Side-chain replacements in a minibinder against a Pseudomonas DUF2505 protein

The binder covers an acidic helix and the neighboring strand edge of a DUF2505 domain-containing protein from Pseudomonas, a surface where nonpolar side chains lie among carboxylates. The 88-residue binder meets it mainly through its first helix and its second and third strands.

Target: MKVNLEHKYNVDVDSLFALFQDPEFIIERYLETGSPSASLLELSDDDGVVIRVERVVEVDVPAFLGKFMQPTTQVLQTEHWHGEPGGPYINDMQVEIKGTPVKLHLTMQLLARGKGCVNLVEIDTKCGIPLIGSKIADFVARDAERTANLEYDFIKSYLKRK

Starting binder: LSPVVLIRLEYARRMVSKHVKSPARRRRLLALVDEFEAAVRAGVRGFSVELDYDHSLYGERRATLTIEEGGKVKLLVEILRRRPRRRQ

Predicted complex (target, then binder):
């Protein structure tokens, strides 16, 4: 299951990249968009920028998926960013949903656009369980899309406060 | 210093300045961040500082700044205690 999003911002691309690496923003973003807890396990720059976050999520799991997914689960996400001033900045993000066989991968491209910038997001979700795996992947992809759009709204609000 | 190292140092100073209420403890923790920055600039390896603070909205946290033996500089921020939040 693949989903594509385009998120536009009124700040330059370097400012948006700096925000995505700000530990205060990283943690607050998740706590303010539905995660009961979030911890920054790593922010480092050894070959590109690495960001690892562990968080708890609460998901309204459909009854027919209740045997395969817990309503409260841990997510471990790992981001690898590369790029130079002026962009583009590329993020490869792997998301582990603990206790599931779901493969969730996001890519982000931060591109300069006039006075502002755009984030091109691709959500790629796979689940290899026979018969039910496509339905699980669809549910996870739609929830990731919903969450990404909530984060977009939060980011726009956050930028106004700066 | 790299821009990402500077972001981590600025974050540490901001959290200590905003959320550590005791002036003596605040000064001590800011001095640890200064010591960490000096260690990075001097090429020190295998060095760590821990900065405990009580975030007014989110509760008790620990920020750990580390220079690994291989020279990698990293930040870890963990939850020590959640602050109760009002929810529906």
């Amino acid at each position: 299951m693949k989903v594509n999003l385009e998120h536009k911002y009124n700040v330059d691309v370097d400012s948006l990249f700096a925000l995505f690496q700000d530990p205060e923003f990283i943690i607050e973003r998740y706590l303010e968009t539905g995660s009961p807890s979030a911890s920054l396990l790593e922010l480092s720059d050894d070959d590109g920028v690495v960001i690892r976050v562990e968080r708890v999520v609460e998901v309204d799991v459909p009854a027919f998926l209740g045997k395969f997914m817990q309503p409260t689960t841990q997510v471990l996400q790992t981001e690898h960013w590369h790029g130079e001033p002026g962009g583009p900045y590329i993020n490869d993000m792997q998301v582990e949903i603990k206790g599931t066989p779901v493969k969730l991968h996001l890519t982000m491209q931060l591109l300069a656009r006039g006075k502002g910038c755009v984030n091109l997001v691709e959500i790629d979700t796979k689940c290899g369980i026979p018969l039910i795996g496509s339905k699980i992947a669809d549910f996870v992809a739609r929830d990731a899309e919903r969450t990404a759009n909530l984060e977009y709204d939060f980011i726009k609000s956050y930028l106004k406060r700066k | 210093l790299s821009p990402v190292v500077l972001i981590r140092l600025e974050y540490a100073r901001r959290m200590v300045s905003k959320h550590v209420k005791s002036p003596a403890r605040r000064r001590r923790l800011l001095a640890l961040v200064d010591e960490f920055e000096a260690a990075v600039r001097a090429g020190v390896r295998g060095f760590s500082v821990e900065l405990d603070y009580d975030h007014s909205l989110y509760g008790e946290r620990r920020a750990t700044l580390t220079i690994e033996e291989g020279g990698k500089v990293k930040l870890l921020v963990e939850i020590l205690r959640r602050r109760p939040r009002r929810r529906q």

Every structure and effect reported here is computed, not measured. Each round modifies the working design, the best binder so far, and is compared with it.

1. R14G removes a binder helix arginine that forms salt bridges with target D22 and E24. It yields a far looser predicted binder, with no reliable placement on the target. Glycine forfeits both charge pairs and may also destabilize the helix.

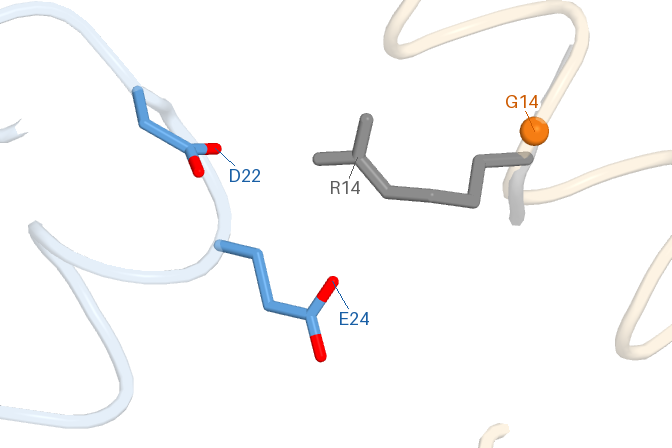
R14G near target D22 and E24, with the old side chain gray, the new one orange and target residues blue, as in all close-ups. The close-ups each come from a single predicted structure, whose polar contacts are dashed; some don't hold up in repeat predictions, and the text doesn't count them.

2. S22D/L76K changes a binder loop serine with no stable target contact and a third-strand leucine resting against target L41. If the pair is introduced, binding is predicted to improve, and both are carried forward. D22 of the binder stays off the interface, while K76 still meets L41. Lysine may suit the acidic surroundings, but the contacts do not explain the gain, and neither replacement is isolated.

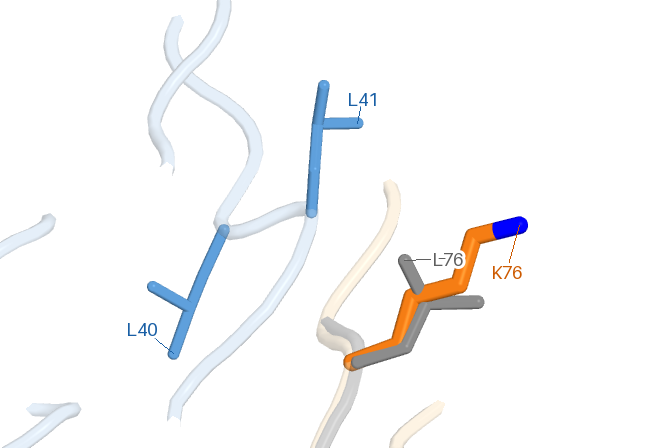
L76K with target L40 and L41.

3. R61E/V77I alters binder R61, which grazes target I27 and L31, and V77, which contacts I27 and pairs its backbone with L40. The modelled complex seems more loosely bound. E61 has no stable contact, and I77 keeps L40 but loses I27. Binder M15 also leaves target E24, and Y58 loses its hydrogen bond to E32. Added negative charge or a poorer nonpolar fit could be responsible.

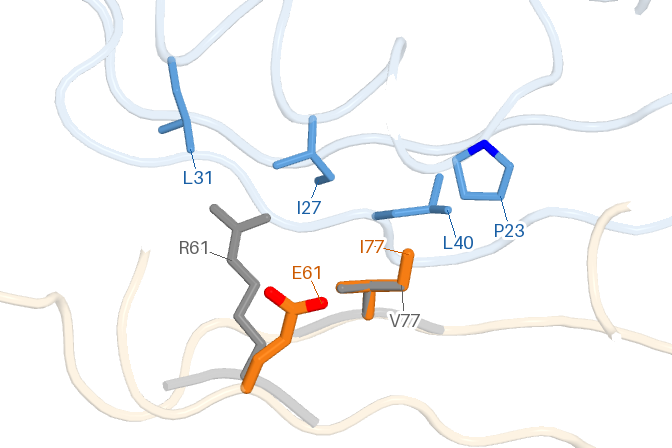
V77I and R61E with target P23, I27, L31 and L40.

4. S2N replaces a binder loop serine hydrogen-bonded to target D45. The variant is expected to bind as before and is not retained. Asparagine makes the same bond, so either small donor appears adequate.

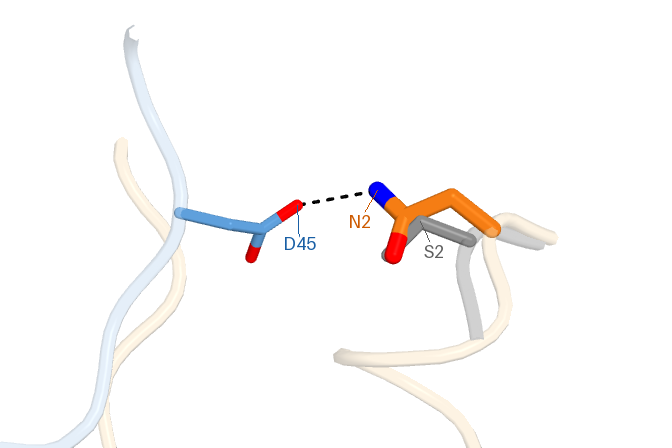
S2N with target D45.

5. K72Y replaces a third-strand binder lysine that forms a salt bridge with target E42 and touches S44. Its predicted binding is judged equivalent, and the lysine stays. The binder takes a different pose, with Y72 lying against target L41 and hydrogen-bonding to its backbone, which may offset the lost charge pair.

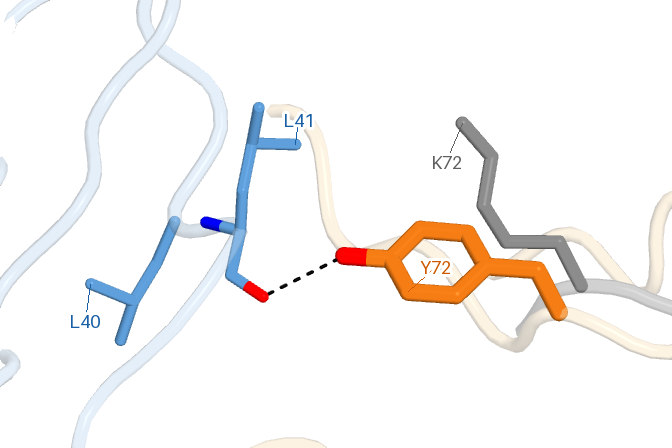
K72Y with target L40 and L41, the old binder laid onto the new pose.

6. R61Y changes the second-strand binder arginine that brushes target I27 and L31. It yields a tighter predicted binder and joins the working design. Y61 touches the same pair only lightly, while binder I79 gains target L31 and L75 loses side-chain contact with L40 and L43. An aromatic ring may suit this nonpolar patch, though the contacts give no clear explanation.

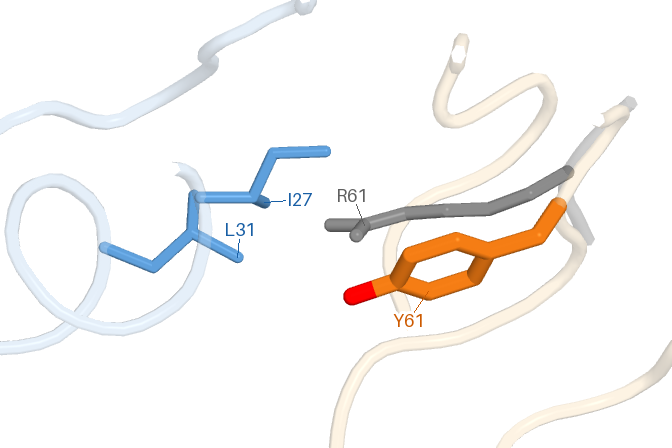
R61Y with target I27 and L31.

7. Y58R/L75H replaces binder Y58, which lies across target E28, L31 and E32 and hydrogen-bonds to E32, and L75, which touches P23 and pairs its backbone with L43. If both are introduced, binding is predicted to weaken greatly. No dependable arrangement emerges. Two nonpolar contact surfaces become more polar at once, and their effects cannot be separated.

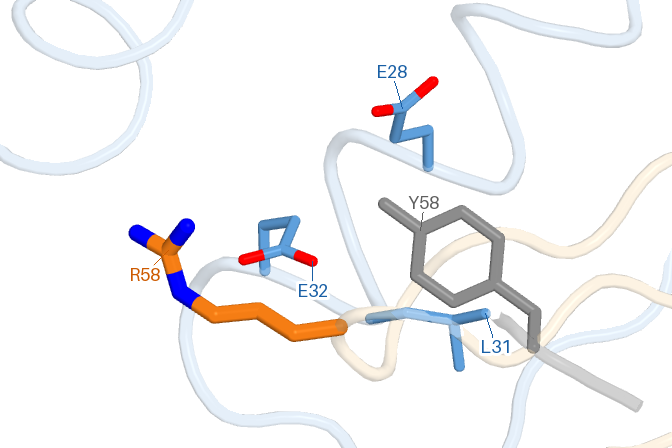
Y58R with target E28, L31 and E32, the variant laid onto the earlier design's pose.

8. K74P/E78V alters two third-strand binder residues: K74 rests against target E42, and E78 skims S39. The modelled complex seems far more loosely bound, and its geometry is uncertain. Proline lacks an amide hydrogen and probably distorts the strand beside the L75–L43 backbone pairing, although E78V may contribute.

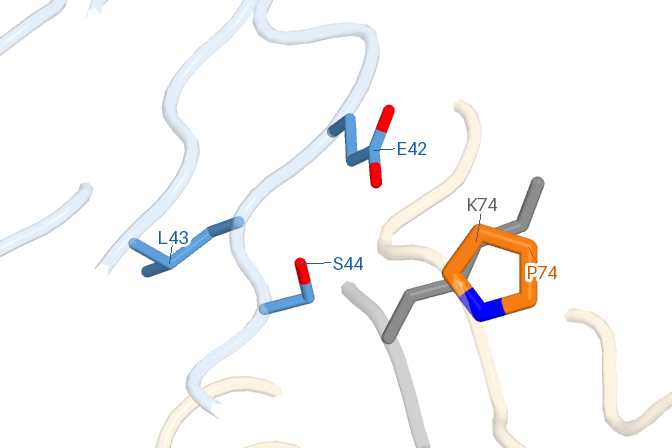
K74P with target E42, L43 and S44.

9. K72M removes the charge of the binder lysine that pairs with target E42 and touches S44. The variant is expected to bind more loosely. The pose changes, and M72 has no stable target contact. Unlike tyrosine, methionine apparently offers nothing in exchange for the salt bridge.

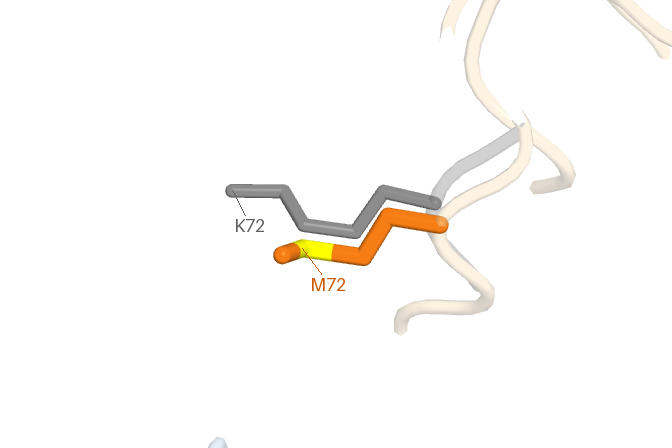
K72M, the old binder laid onto the new pose, with no target residue close enough to draw.

10. R8Q replaces a binder helix arginine that hydrogen-bonds to the backbone of target L43, touches L43 and S44, and forms a salt bridge with D45. Its predicted binding is judged better, and it is carried forward. Q8 keeps both L43 interactions. Binder V4 gains S44 and L75 regains side-chain contact with L43, while both Q8 and S2 lack a bond to D45. The shorter side chain may let the helix settle closer to the target strand.

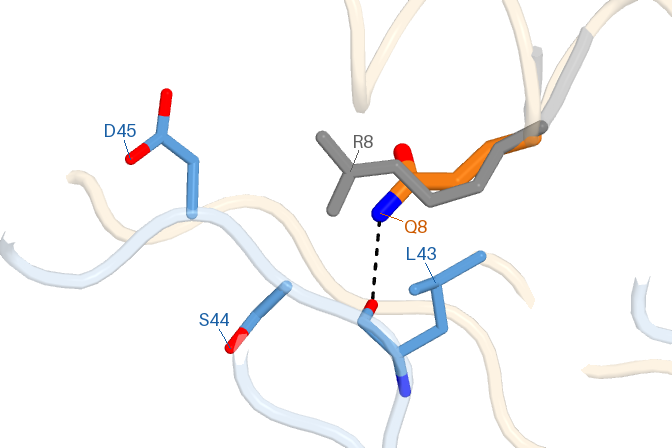
R8Q with target L43, S44 and D45.

11. K18Y/L75F changes binder K18, salt-bridged to target E24, and L75, which contacts P23 and L43. The pair yields a far looser predicted binder. Y18 makes no stable contact, whereas F75 keeps the leucine's interactions and adds L40. Binder K72 gains a salt bridge with target D46, and Y58 loses some contact with E32. The missing E24 charge pair is a plausible cause, but so is the bulk at position 75.

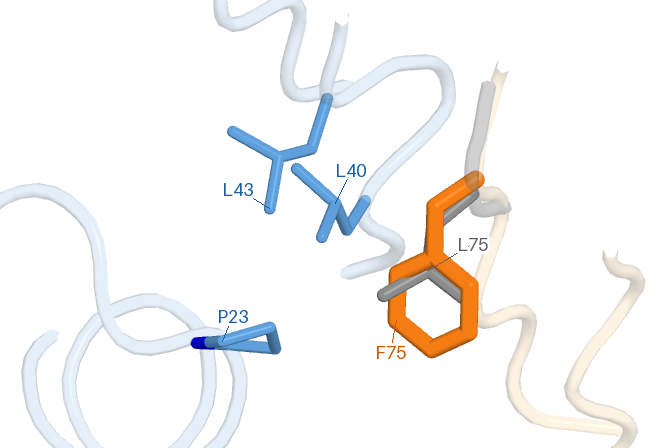
L75F with target P23, L40 and L43.

12. Y61M/K74L replaces binder Y61, now resting on target I27, and K74, which lies against E42. If both are introduced, predicted binding stays about the same, and neither is kept. M61 loses stable contact, and L74 only grazes E42, L43 and S44. Binder V77 also loses I27, and Y58 some contact with E32. The contacts do not explain why these losses are tolerated.

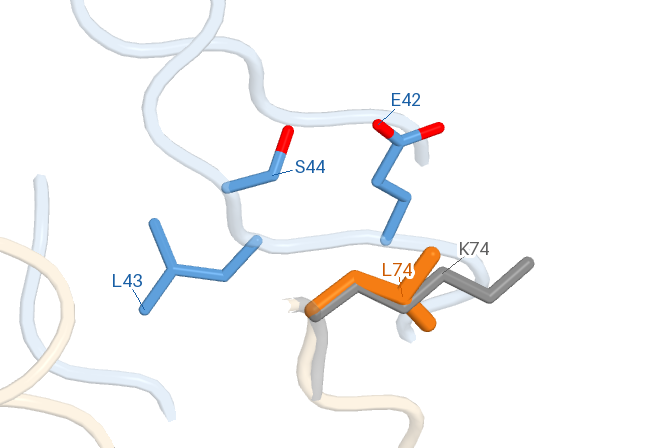
K74L with target E42, L43 and S44.

13. K76F replaces the binder lysine next to target L41. The modelled complex seems just as tightly bound, and the lysine is retained. F76 reaches both L40 and L41, and binder R85 gains a hydrogen bond to the backbone of target L31. Neither positive charge nor extra nonpolar area appears decisive at position 76.

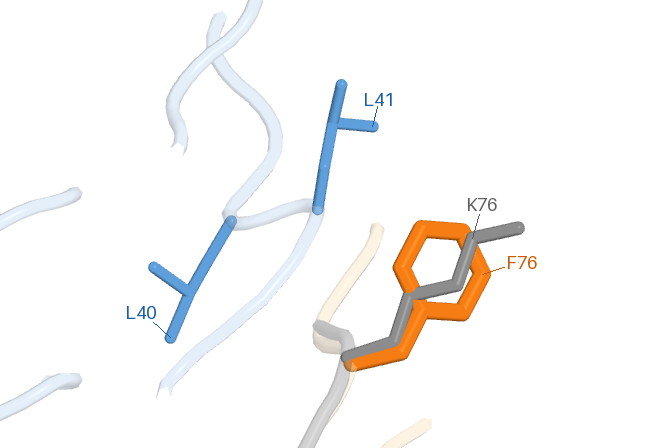
K76F with target L40 and L41.

14. L75Y enlarges the binder leucine that touches target P23 and L43 and pairs with the L43 backbone. The variant is expected to bind more loosely. Y75 preserves these interactions, but the binder helix changes partners: Y11 gains target Q21, D22 and a hydrogen bond to the A18 backbone, V4 loses L43 and V49, and I7 loses Q21. The ring probably displaces the helix.

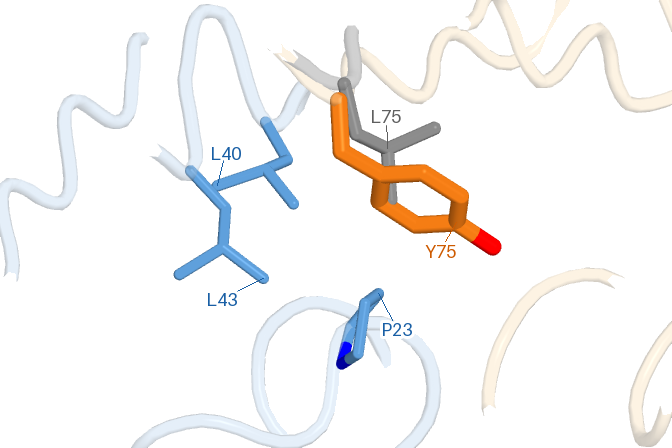
L75Y with target P23, L40 and L43.

15. I7L swaps a binder helix isoleucine touching target Q21 for its isomer. Predicted binding is judged equivalent, and isoleucine stays. L7 keeps Q21 and adds L43, suggesting that the site accepts either shape.

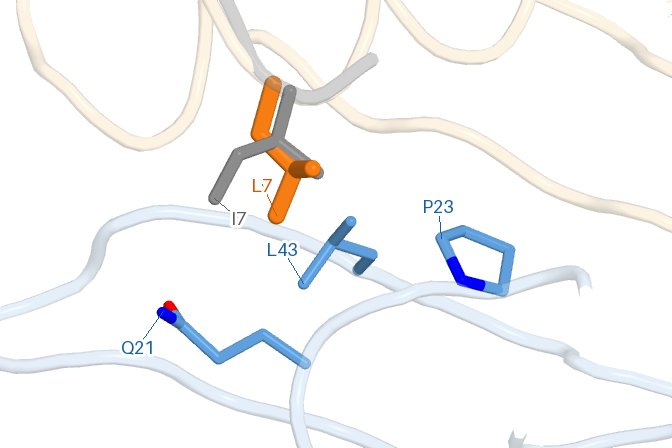
I7L with target Q21, P23 and L43.

16. L75D/E78G changes binder L75, set against target P23 and L43, and E78, in marginal contact with S39. It yields a far looser predicted binder that cannot be reliably positioned. Aspartate brings charge to a nonpolar site, and glycine may weaken the strand; either could account for the loss.

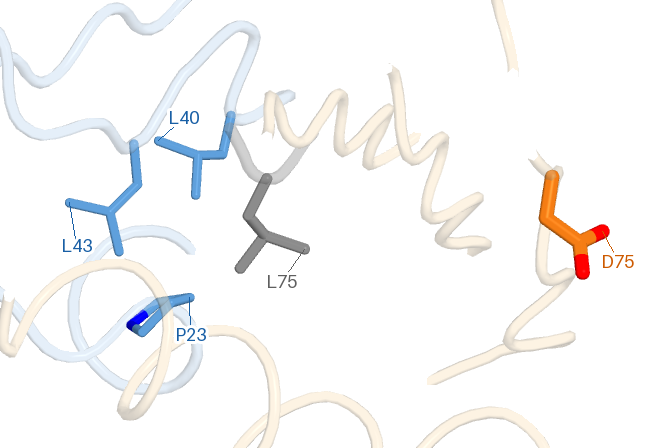
L75D with target P23, L40 and L43, the variant laid onto the earlier design's pose.

17. V4F enlarges a binder helix valine nestled among target L43, S44, D45 and V49. If it is introduced, binding is predicted to weaken. F4 touches the same residues, so the contacts offer no explanation, though the ring may be too large for the site.

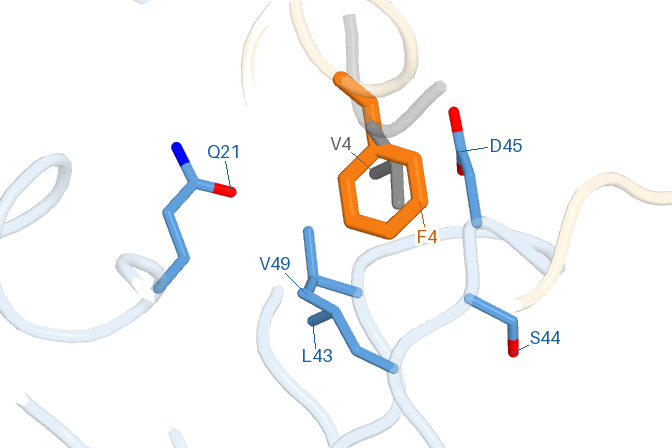
V4F with target Q21, L43, S44, D45 and V49.

The best design is the one from round 10, carrying R8Q/S22D/R61Y/L76K. It is predicted to bind far better than the starting binder, with a confidently modelled interface.

Final binder: LSPVVLIQLEYARRMVSKHVKDPARRRRLLALVDEFEAAVRAGVRGFSVELDYDHSLYGEYRATLTIEEGGKVKLKVEILRRRPRRRQ

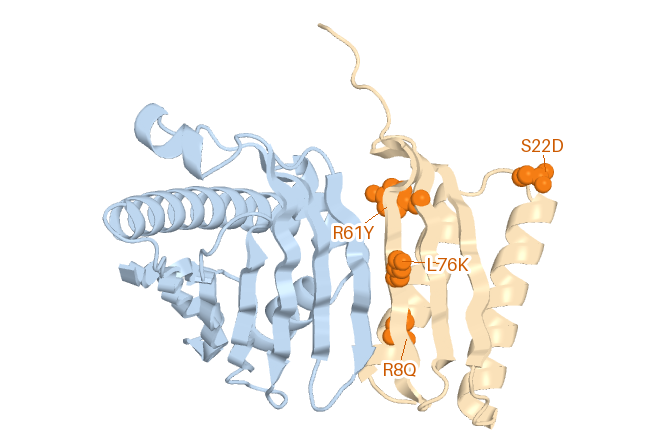
The final complex, with the target pale blue, the binder pale orange and side chains that differ from the start as orange spheres.

Against this target, the predictions favor an intact binder strand whose positions 75 and 77 pair with the backbone of target L43 and L40. Compact nonpolar side chains suit this region: leucine at 75, valine at 77 and valine at helix position 4. Binder Q8 supplies a further hydrogen bond to the L43 backbone and is preferred to arginine, despite the nearby D45.

Along the target helix, the predictions favor arginine at binder position 14, facing D22 and E24, and tyrosine over arginine at 61, beside I27. K18 and Y58 also appear worth keeping, although each is changed only alongside position 75. Position 72 is served by lysine pairing with target E42, or by tyrosine in another pose, while positions 2, 7 and 76 tolerate the alternatives tried. The predictions disfavor glycine at 14, methionine at 72 and aromatic bulk at 4 or 75. On the weaker evidence of paired replacements, they also disfavor polar residues at 75, glutamate at 61, and proline or glycine in the pairing strand.